Interviewer: Which surface does this minibinder cover on its target, an SsuA/THI5-like domain-containing protein?

The target is: MRVSVVEPFHSVFYTPHYVALHLGHFADAGLEVDTRTGSGSTSTTRALIDGSAQVCLGGLMRSLDLADRGGRLLPHFAGVNSRNGFFLISRQPRPSFAWSEVVGRTVISFTGAPTPYQSMLTVLRRAGVDPARVAFVRDLAPVDAVAAFRSGRGDFIEVGQPTAEVLLDEGFHLAVSMGDATGPVPFSSYMTTPDRLRRDPELIVAFTRAVHRAQTWIATHDAKALTEVIAPSFADIPRAVCERAVGRYLAQGTWARDPLLRQPGYEYLVAIRTSSTRRWPSARCKRRRRAPSADALAAVGALRRSANRDRRDGRAGGALELQRLDDERELVHALGHQLVELQVLEDVNTVHDQENLVAG

The starting binder is: VPESARNLSPAERAAVERSAARYARKIRAARSSEEIMDLIEEFIFESDFNRDHFFYFYDELLERLRDSSDETRAAVRYTKEIEFGV

The two are predicted to dock like this:
Amino acid sequence: MRVSVVEPFHSVFYTPHYVALHLGHFADAGLEVDTRTGSGSTSTTRALIDGSAQVCLGGLMRSLDLADRGGRLLPHFAGVNSRNGFFLISRQPRPSFAWSEVVGRTVISFTGAPTPYQSMLTVLRRAGVDPARVAFVRDLAPVDAVAAFRSGRGDFIEVGQPTAEVLLDEGFHLAVSMGDATGPVPFSSYMTTPDRLRRDPELIVAFTRAVHRAQTWIATHDAKALTEVIAPSFADIPRAVCERAVGRYLAQGTWARDPLLRQPGYEYLVAIRTSSTRRWPSARCKRRRRAPSADALAAVGALRRSANRDRRDGRAGGALELQRLDDERELVHALGHQLVELQVLEDVNTVHDQENLVAG
Amino acid sequence: VPESARNLSPAERAAVERSAARYARKIRAARSSEEIMDLIEEFIFESDFNRDHFFYFYDELLERLRDSSDETRAAVRYTKEIEFGV
Repeated sequence: MRVSVVEPFHSVFYTPHYVALHLGHFADAGLEVDTRTGSGSTSTTRALIDGSAQVCLGGLMRSLDLADRGGRLLPHFAGVNSRNGFFLISRQPRPSFAWSEVVGRTVISFTGAPTPYQSMLTVLRRAGVDPARVAFVRDLAPVDAVAAFRSGRGDFIEVGQPTAEVLLDEGFHLAVSMGDATGPVPFSSYMTTPDRLRRDPELIVAFTRAVHRAQTWIATHDAKALTEVIAPSFADIPRAVCERAVGRYLAQGTWARDPLLRQPGYEYLVAIRTSSTRRWPSARCKRRRRAPSADALAAVGALRRSANRDRRDGRAGGALELQRLDDERELVHALGHQLVELQVLEDVNTVHDQENLVAG
Repeated sequence: VPESARNLSPAERAAVERSAARYARKIRAARSSEEIMDLIEEFIFESDFNRDHFFYFYDELLERLRDSSDETRAAVRYTKEIEFGV
């Protein structure tokens, strides 16, 4: 089965995808995966909707935010990154970096997805720093942002890998890992459309199994082994730079150890969204701070249905272990819970209703 | 009052109208359909607006772009379809 996958930007942050690709895990699952890079998280969403891609990588935040505001549902089905994968690079050495050091300074943001910026706002507020005191540059595409920083603009830049390691080789400095500063969070995952889940759930299961095999392999190998496997997709990057980037992600525990998207992770991701500044005040329209909407949580199938299923099922509900995901029946069972939360299995009665209409 | 604005206060309508004017100018300066779509989607995710504000925003934006090319107007409408399913 052919599957077109779009990533929002090309980075070793998506190493698990490339491990699954280059070790043949997708092929072993009966999937012929074609991977391409879009122009940010917006272009990957467009590719899903127009049908040029069946799966894309992206941040869960975009889907949660849009669903919370009455937009389109984009279900997420397999976790990839369990930490923020971005780094704050400084022009000057900052060996004891404190967030107060960005006050009155220029920070060039990453604009390829919304979550890195929103995470930084959350971290700033938790450190007692008002984000309004920081001069954010948010109107540059990632390539232009890096070029501007190299040319002398800004005091800091937020970048992913391998760009962070490249900038370090150029004499810039690591101020802070956003993965450490943000802590564990389901930062990116694979997503699809509700129609894809209904029409071809076996594709989603096969894809997720291949991703899980990659995650299991990654858990038992070092940065050198990972770098060797993914090198065909990163040939433009010096091997030593790629290995340092991969090694930094491994040491942080950046990549999810299994594909499951668990309720506490969703709750934290929602908290990050809620604490990001909604700067347009309207007494009639919105409160400045809001609890997560029940509709947003229901739209991505995360929190309420997982909690209810755990209480009702009792046996599987508290822990989904890796050995359960190694068995095909267990993988289908675990994805069945996610598919119910994404409303795929809720449409079984729709088939019955369609049969009644035809009979009338 | 237009259908898309009926649940908005006068202050909310004015805020949407200011945004629509600003983005009409940005869209007229854009060099491709993809740049147009990126501008609108950046606005969606940076604003504090909800569905009613965005639907009024689209109505106002398309009116301000009524003399723009069919390609420009199609790109704007497509972002509404992508993000809101309508």

Designer: An arginine-rich patch, including the target's Arg46, Arg62, Leu66 and Arg69 on helices, and Arg72 and Arg138 on loops. Every structure and outcome here is computed; nothing is measured.

Interviewer: Does the binder tolerate glutamate in place of Asp70 without losing affinity?

Designer: Yes, predicted affinity is about unchanged. Neither residue makes steady contact with the target, and the starting design stays.

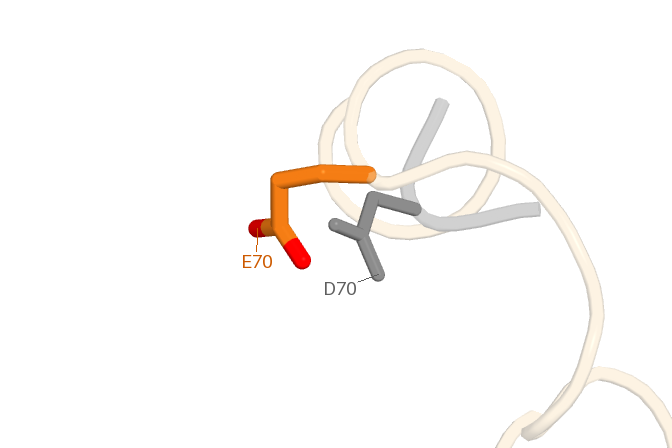
Glutamate (orange) in place of Asp70 (gray), with no target residue (blue in other close-ups) near enough to draw. Throughout, dashed lines are the polar contacts of just the one model drawn; the discussion ignores those that don't recur across predictions.

Interviewer: Do aspartate in place of Met37, histidine in place of Glu41 and tyrosine in place of Phe84 push affinity up or down?

Designer: Far down in the prediction, with no reliable binding pose. On helix 2, Met37 and Glu41 originally meet the target's Arg46, while Phe84 on helix 4 rests against its Leu66, Gly70 and Gly71. No single swap can be blamed.

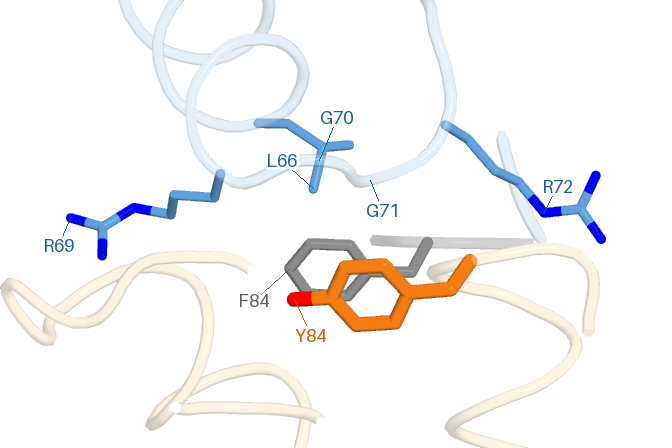
Tyrosine in place of Phe84, near target Leu66, Gly70 and Gly71.

Interviewer: Is the binder improved by tyrosine in place of Ile44 and alanine in place of Ser47?

Designer: It appears not; predicted binding is far worse, and the pose is uncertain. Both original residues have backbone hydrogen bonds with the target's Arg69, so the swaps may disturb the local shape.

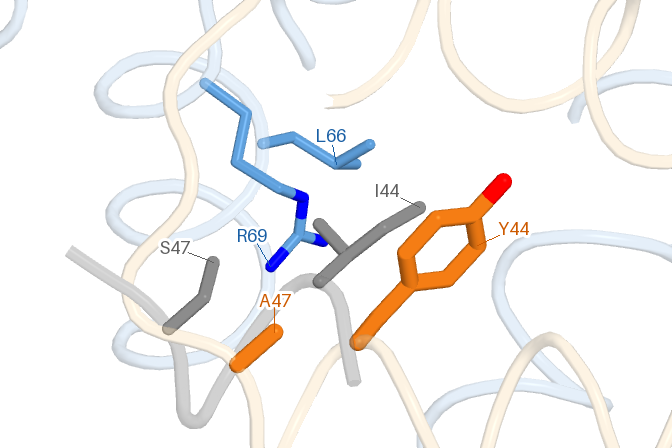
Tyrosine in place of Ile44 and alanine in place of Ser47, near target Leu66 and Arg69.

Interviewer: What does methionine in place of Glu83 do to binding?

Designer: Predicted binding strengthens, making this the best design so far. This helix 4 position loses its salt bridge to the target's Arg62 but keeps its contact with Leu66 and backbone bond to Arg72. A nonpolar chain may suit that leucine better, though the pose also shifts.

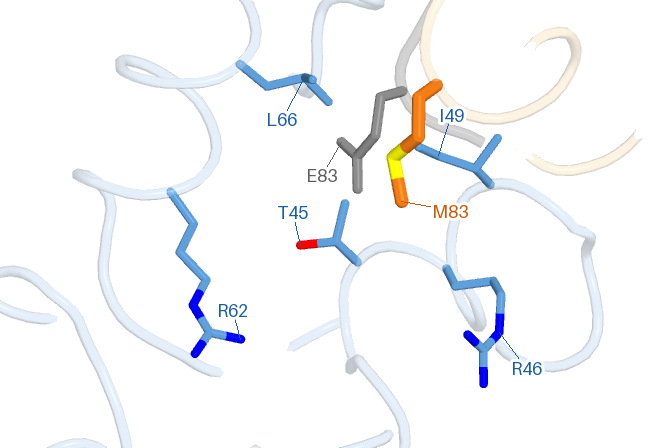
Methionine in place of Glu83, near target Arg62 and Leu66.

Interviewer: Can I order glutamine in place of Glu41, tyrosine in place of Glu42 and glutamate in place of Ile44 without risking binding?

Designer: No, predicted binding drops sharply, leaving no dependable pose. Glutamine cannot keep Glu41's salt bridge to the target's Arg46, and Ile44, bonded through the backbone to its Arg69, changes again. Glu42 has no steady contact to lose.

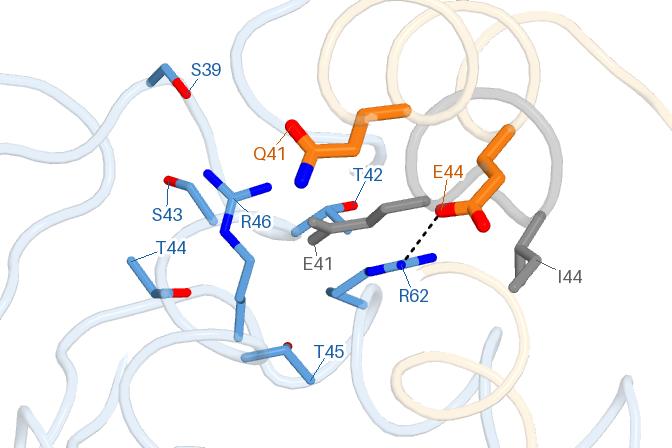
Glutamine in place of Glu41 and glutamate in place of Ile44, near target Thr42, Arg46 and Arg62.

Interviewer: Are aspartate in place of Glu34, asparagine in place of Asp38 and glutamine in place of Glu42 tolerated?

Designer: Yes, predicted affinity even improves greatly, and all three helix 2 swaps carry forward. In a shifted pose, Asp34 takes over Asp38's salt bridge to the target's Arg46, and Gln42 hydrogen-bonds to the backbone of its Arg138. The binder's Glu41 trades target Arg46 for Thr42, and Phe45 gains target Pro114. The credit belongs to the set.

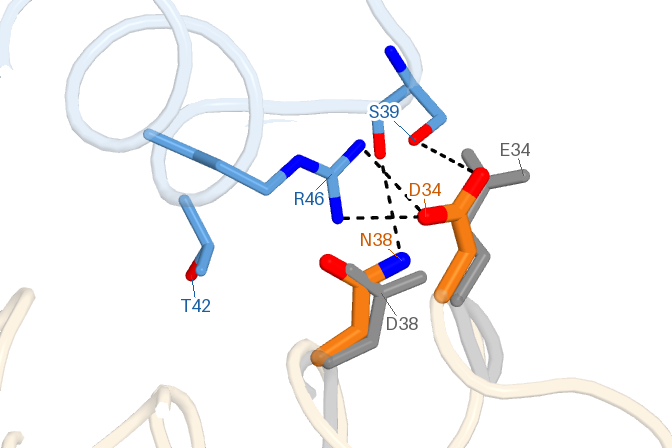
Asparagine in place of Asp38 and aspartate in place of Glu34, near target Ser39, Thr42 and Arg46, with the old binder laid onto the new pose.

Interviewer: Which way does affinity go with leucine in place of Phe55 and aspartate in place of Tyr78?

Designer: Up, by prediction, so both join the best design so far. Position 55 on helix 3 has no steady contact either way, and position 78 on helix 4 stops leaning on the target's Arg46. The benefit may be indirect: the binder's Asp34, Glu41 and Glu81 gain contacts with target Ser39, Ser41 and Arg72, respectively.

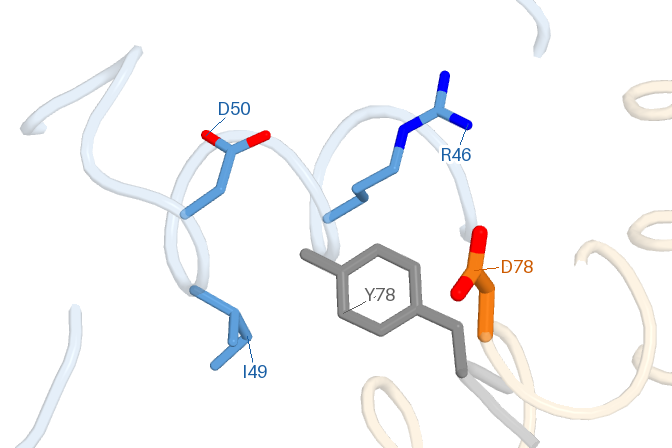
Aspartate in place of Tyr78, near target Arg46, Ile49 and Asp50.

Interviewer: Does glutamate in place of Arg6 improve the binder?

Designer: It appears not; predicted binding hardly changes, so Arg6 stays. This loop position loses its contact with the target's Gly360, which seems dispensable.

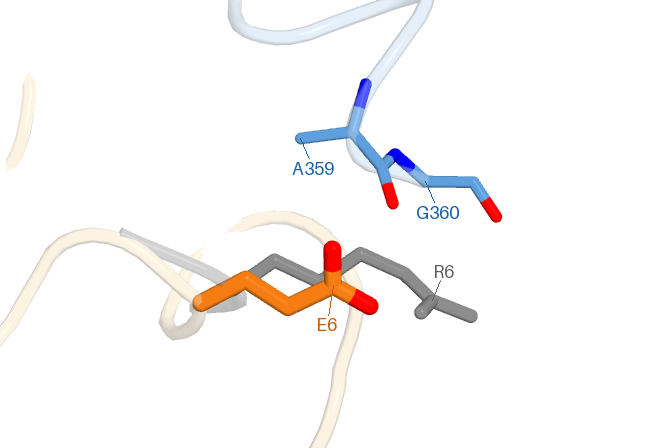
Glutamate in place of Arg6, near target Ala359 and Gly360.

Interviewer: What follows from lysine in place of Glu3 and glutamate in place of Asp52?

Designer: Predicted binding is much the same, and neither is kept. Position 3 makes no steady contact, while Glu52 on helix 3 adds a salt bridge to the target's Arg284 without evident benefit.

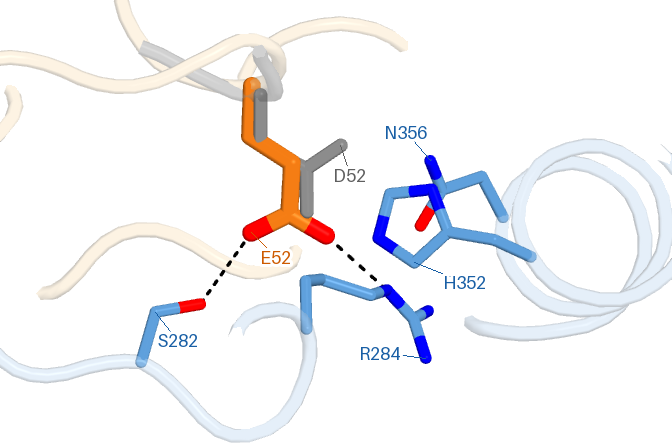
Glutamate in place of Asp52, near target Ser282 and Arg284.

Interviewer: Can I safely order glutamate in place of Arg6 with tryptophan in place of Glu41?

Designer: No, expect far weaker binding, with no trustworthy pose. The Arg6 swap alone is neutral, which points to tryptophan. Glu41 hydrogen-bonds to the target's Ser41 and Thr42 and pairs with its Arg62; a bulky, uncharged ring probably fits that polar site poorly.

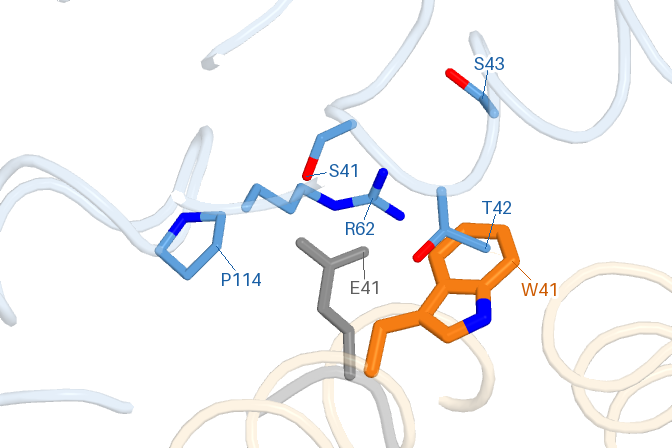
Tryptophan in place of Glu41, laid onto the earlier pose near target Ser41, Thr42 and Arg62.

Interviewer: Does affinity survive aspartate in place of Asn38 and glutamate in place of Gln42?

Designer: No, these reversions cost a great deal of predicted affinity. Asp38 regains its salt bridge to the target's Arg46, but position 42 loses the backbone of target Arg138. The pose shifts, and Asp34 leaves target Ser39. The added acids may draw helix 2 into a poorer position.

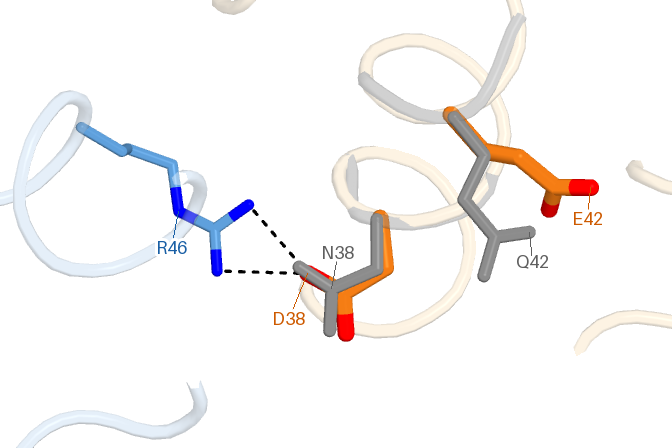
Aspartate in place of Asn38 and glutamate in place of Gln42, with target Arg46 and the old binder laid onto the new pose.

Interviewer: What is your view of histidine in place of Glu3, asparagine in place of Asp52 and lysine in place of Glu81: affinity up or down?

Designer: Down, in the prediction. Positions 3 and 52 lack steady contacts before and after. Lys81 keeps the backbone bond with the target's Arg72 but loses the salt bridge, so like charges meeting there are a plausible cause.

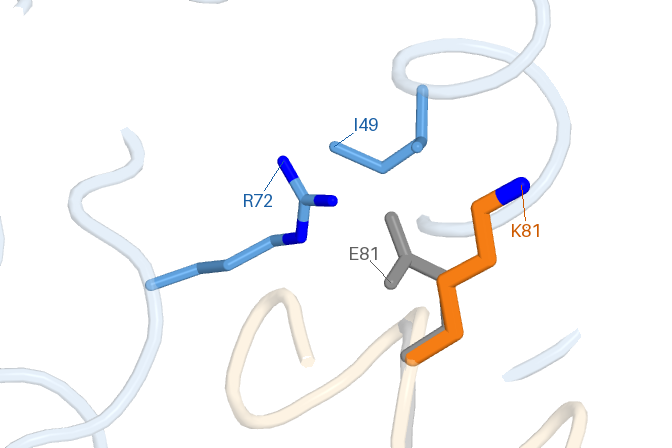
Lysine in place of Glu81, near target Ile49 and Arg72.

Interviewer: Is the binder better with leucine in place of Asn7, histidine in place of Glu41 and glutamate in place of Gly85?

Designer: Apparently not; modelled binding is far worse. His41 only grazes the target's Ser41, Thr42 and Arg62, probably the main loss. Glu85 gains a salt bridge to target Arg72 while Glu81 loses its own, and position 7 remains without steady contact.

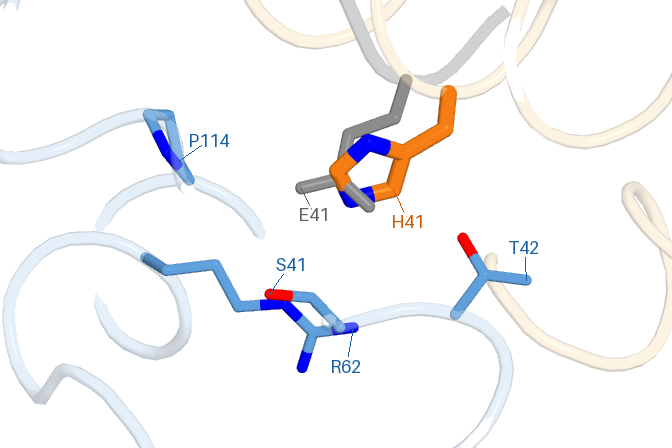
Histidine in place of Glu41, near target Ser41, Thr42 and Arg62.

Interviewer: How does binding respond to proline in place of Glu3, glutamate in place of Asp34 and glutamate in place of Gln42?

Designer: It is predicted to become much weaker. Position 34 leaves the target's Ser39 for its Arg46, position 42 loses target Arg138, and Glu41 also turns toward Arg46. Position 3 still has no steady partner. Both rounds restoring Glu42 fare badly, though neither isolates it.

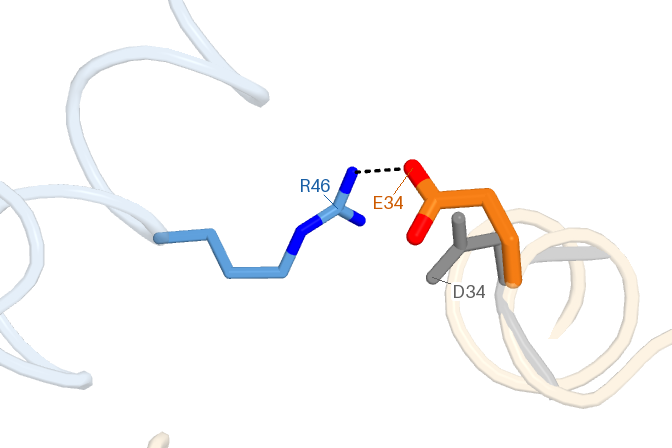
Glutamate in place of Asp34, near target Arg46, with the old binder laid onto the new pose.

Interviewer: Could I order histidine in place of Arg51 and aspartate in place of Phe54 without worry?

Designer: No, predicted binding falls steeply. On helix 3, His51 still touches the target's Arg69 and Gly70 but loses the hydrogen bond to Gly70. Asp54 forms a salt bridge with Arg69, against which the phenylalanine ring otherwise lies. Charge pairing apparently cannot make up for what the two swaps remove.

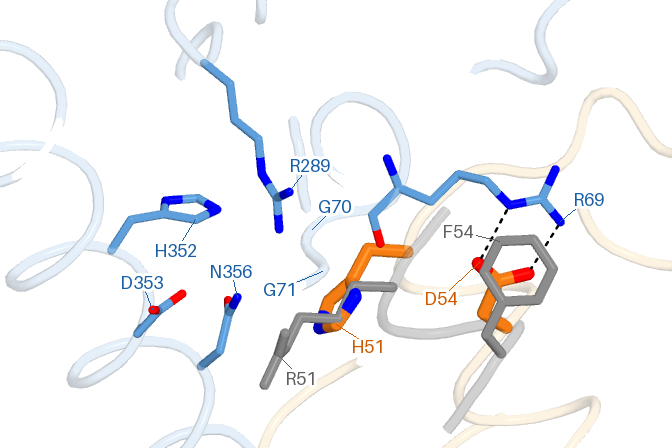
Histidine in place of Arg51 and aspartate in place of Phe54, near target Arg69 and Gly70.

Interviewer: Are asparagine in place of Phe54, tyrosine in place of Glu81 and leucine in place of Met83 tolerated?

Designer: No, predicted affinity falls. Asn54 scarcely reaches the target's Arg69, and Tyr81 gains target Ile49 but gives up the Arg72 salt bridge. Leu83 keeps methionine's contacts, so the other two are likelier causes.

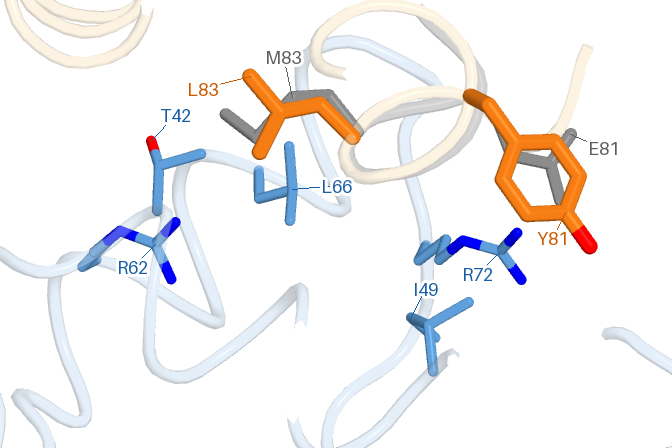
Leucine in place of Met83 and tyrosine in place of Glu81, near target Ile49, Leu66 and Arg72.

Interviewer: Which design comes out best overall?

Designer: The one carrying Asp34, Asn38, Gln42, Leu55, Asp78 and Met83. It has a confidently modelled interface and is predicted to bind far better than the start.

Its sequence is: VPESARNLSPAERAAVERSAARYARKIRAARSSDEIMNLIEQFIFESDFNRDHFLYFYDELLERLRDSSDETRAAVRDTKEIMFGV

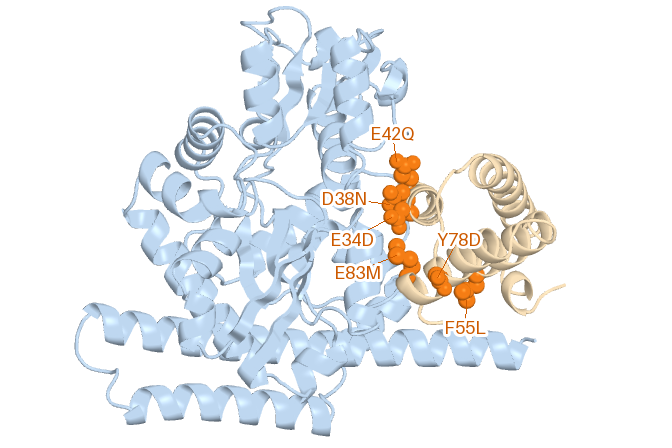
The final complex, with the target pale blue, the binder pale orange and the changed side chains as orange spheres.

Interviewer: So what does this target want from a binder?

Designer: The predictions favor precisely placed acids. On helix 2, that means Glu41 facing the target's Ser41, Thr42 and Arg62, and a short Asp34 by its Ser39, alongside neutral amides at 38 and 42. Aromatic Phe45 lies against target Leu66 and Pro114, though no round tests it.

On helix 3, they favor Arg51 and an aromatic ring at 54, around the target's Arg69 and Gly70. On helix 4, they favor an acid at 81 for target Arg72 and nonpolar methionine at 83 for target Leu66.

They argue against replacing Glu41, restoring the acids at 38 and 42 together, or disturbing Ile44 and Ser47. Nor do they reward every salt bridge: on this arginine-rich surface, several designs gain one with no predicted improvement.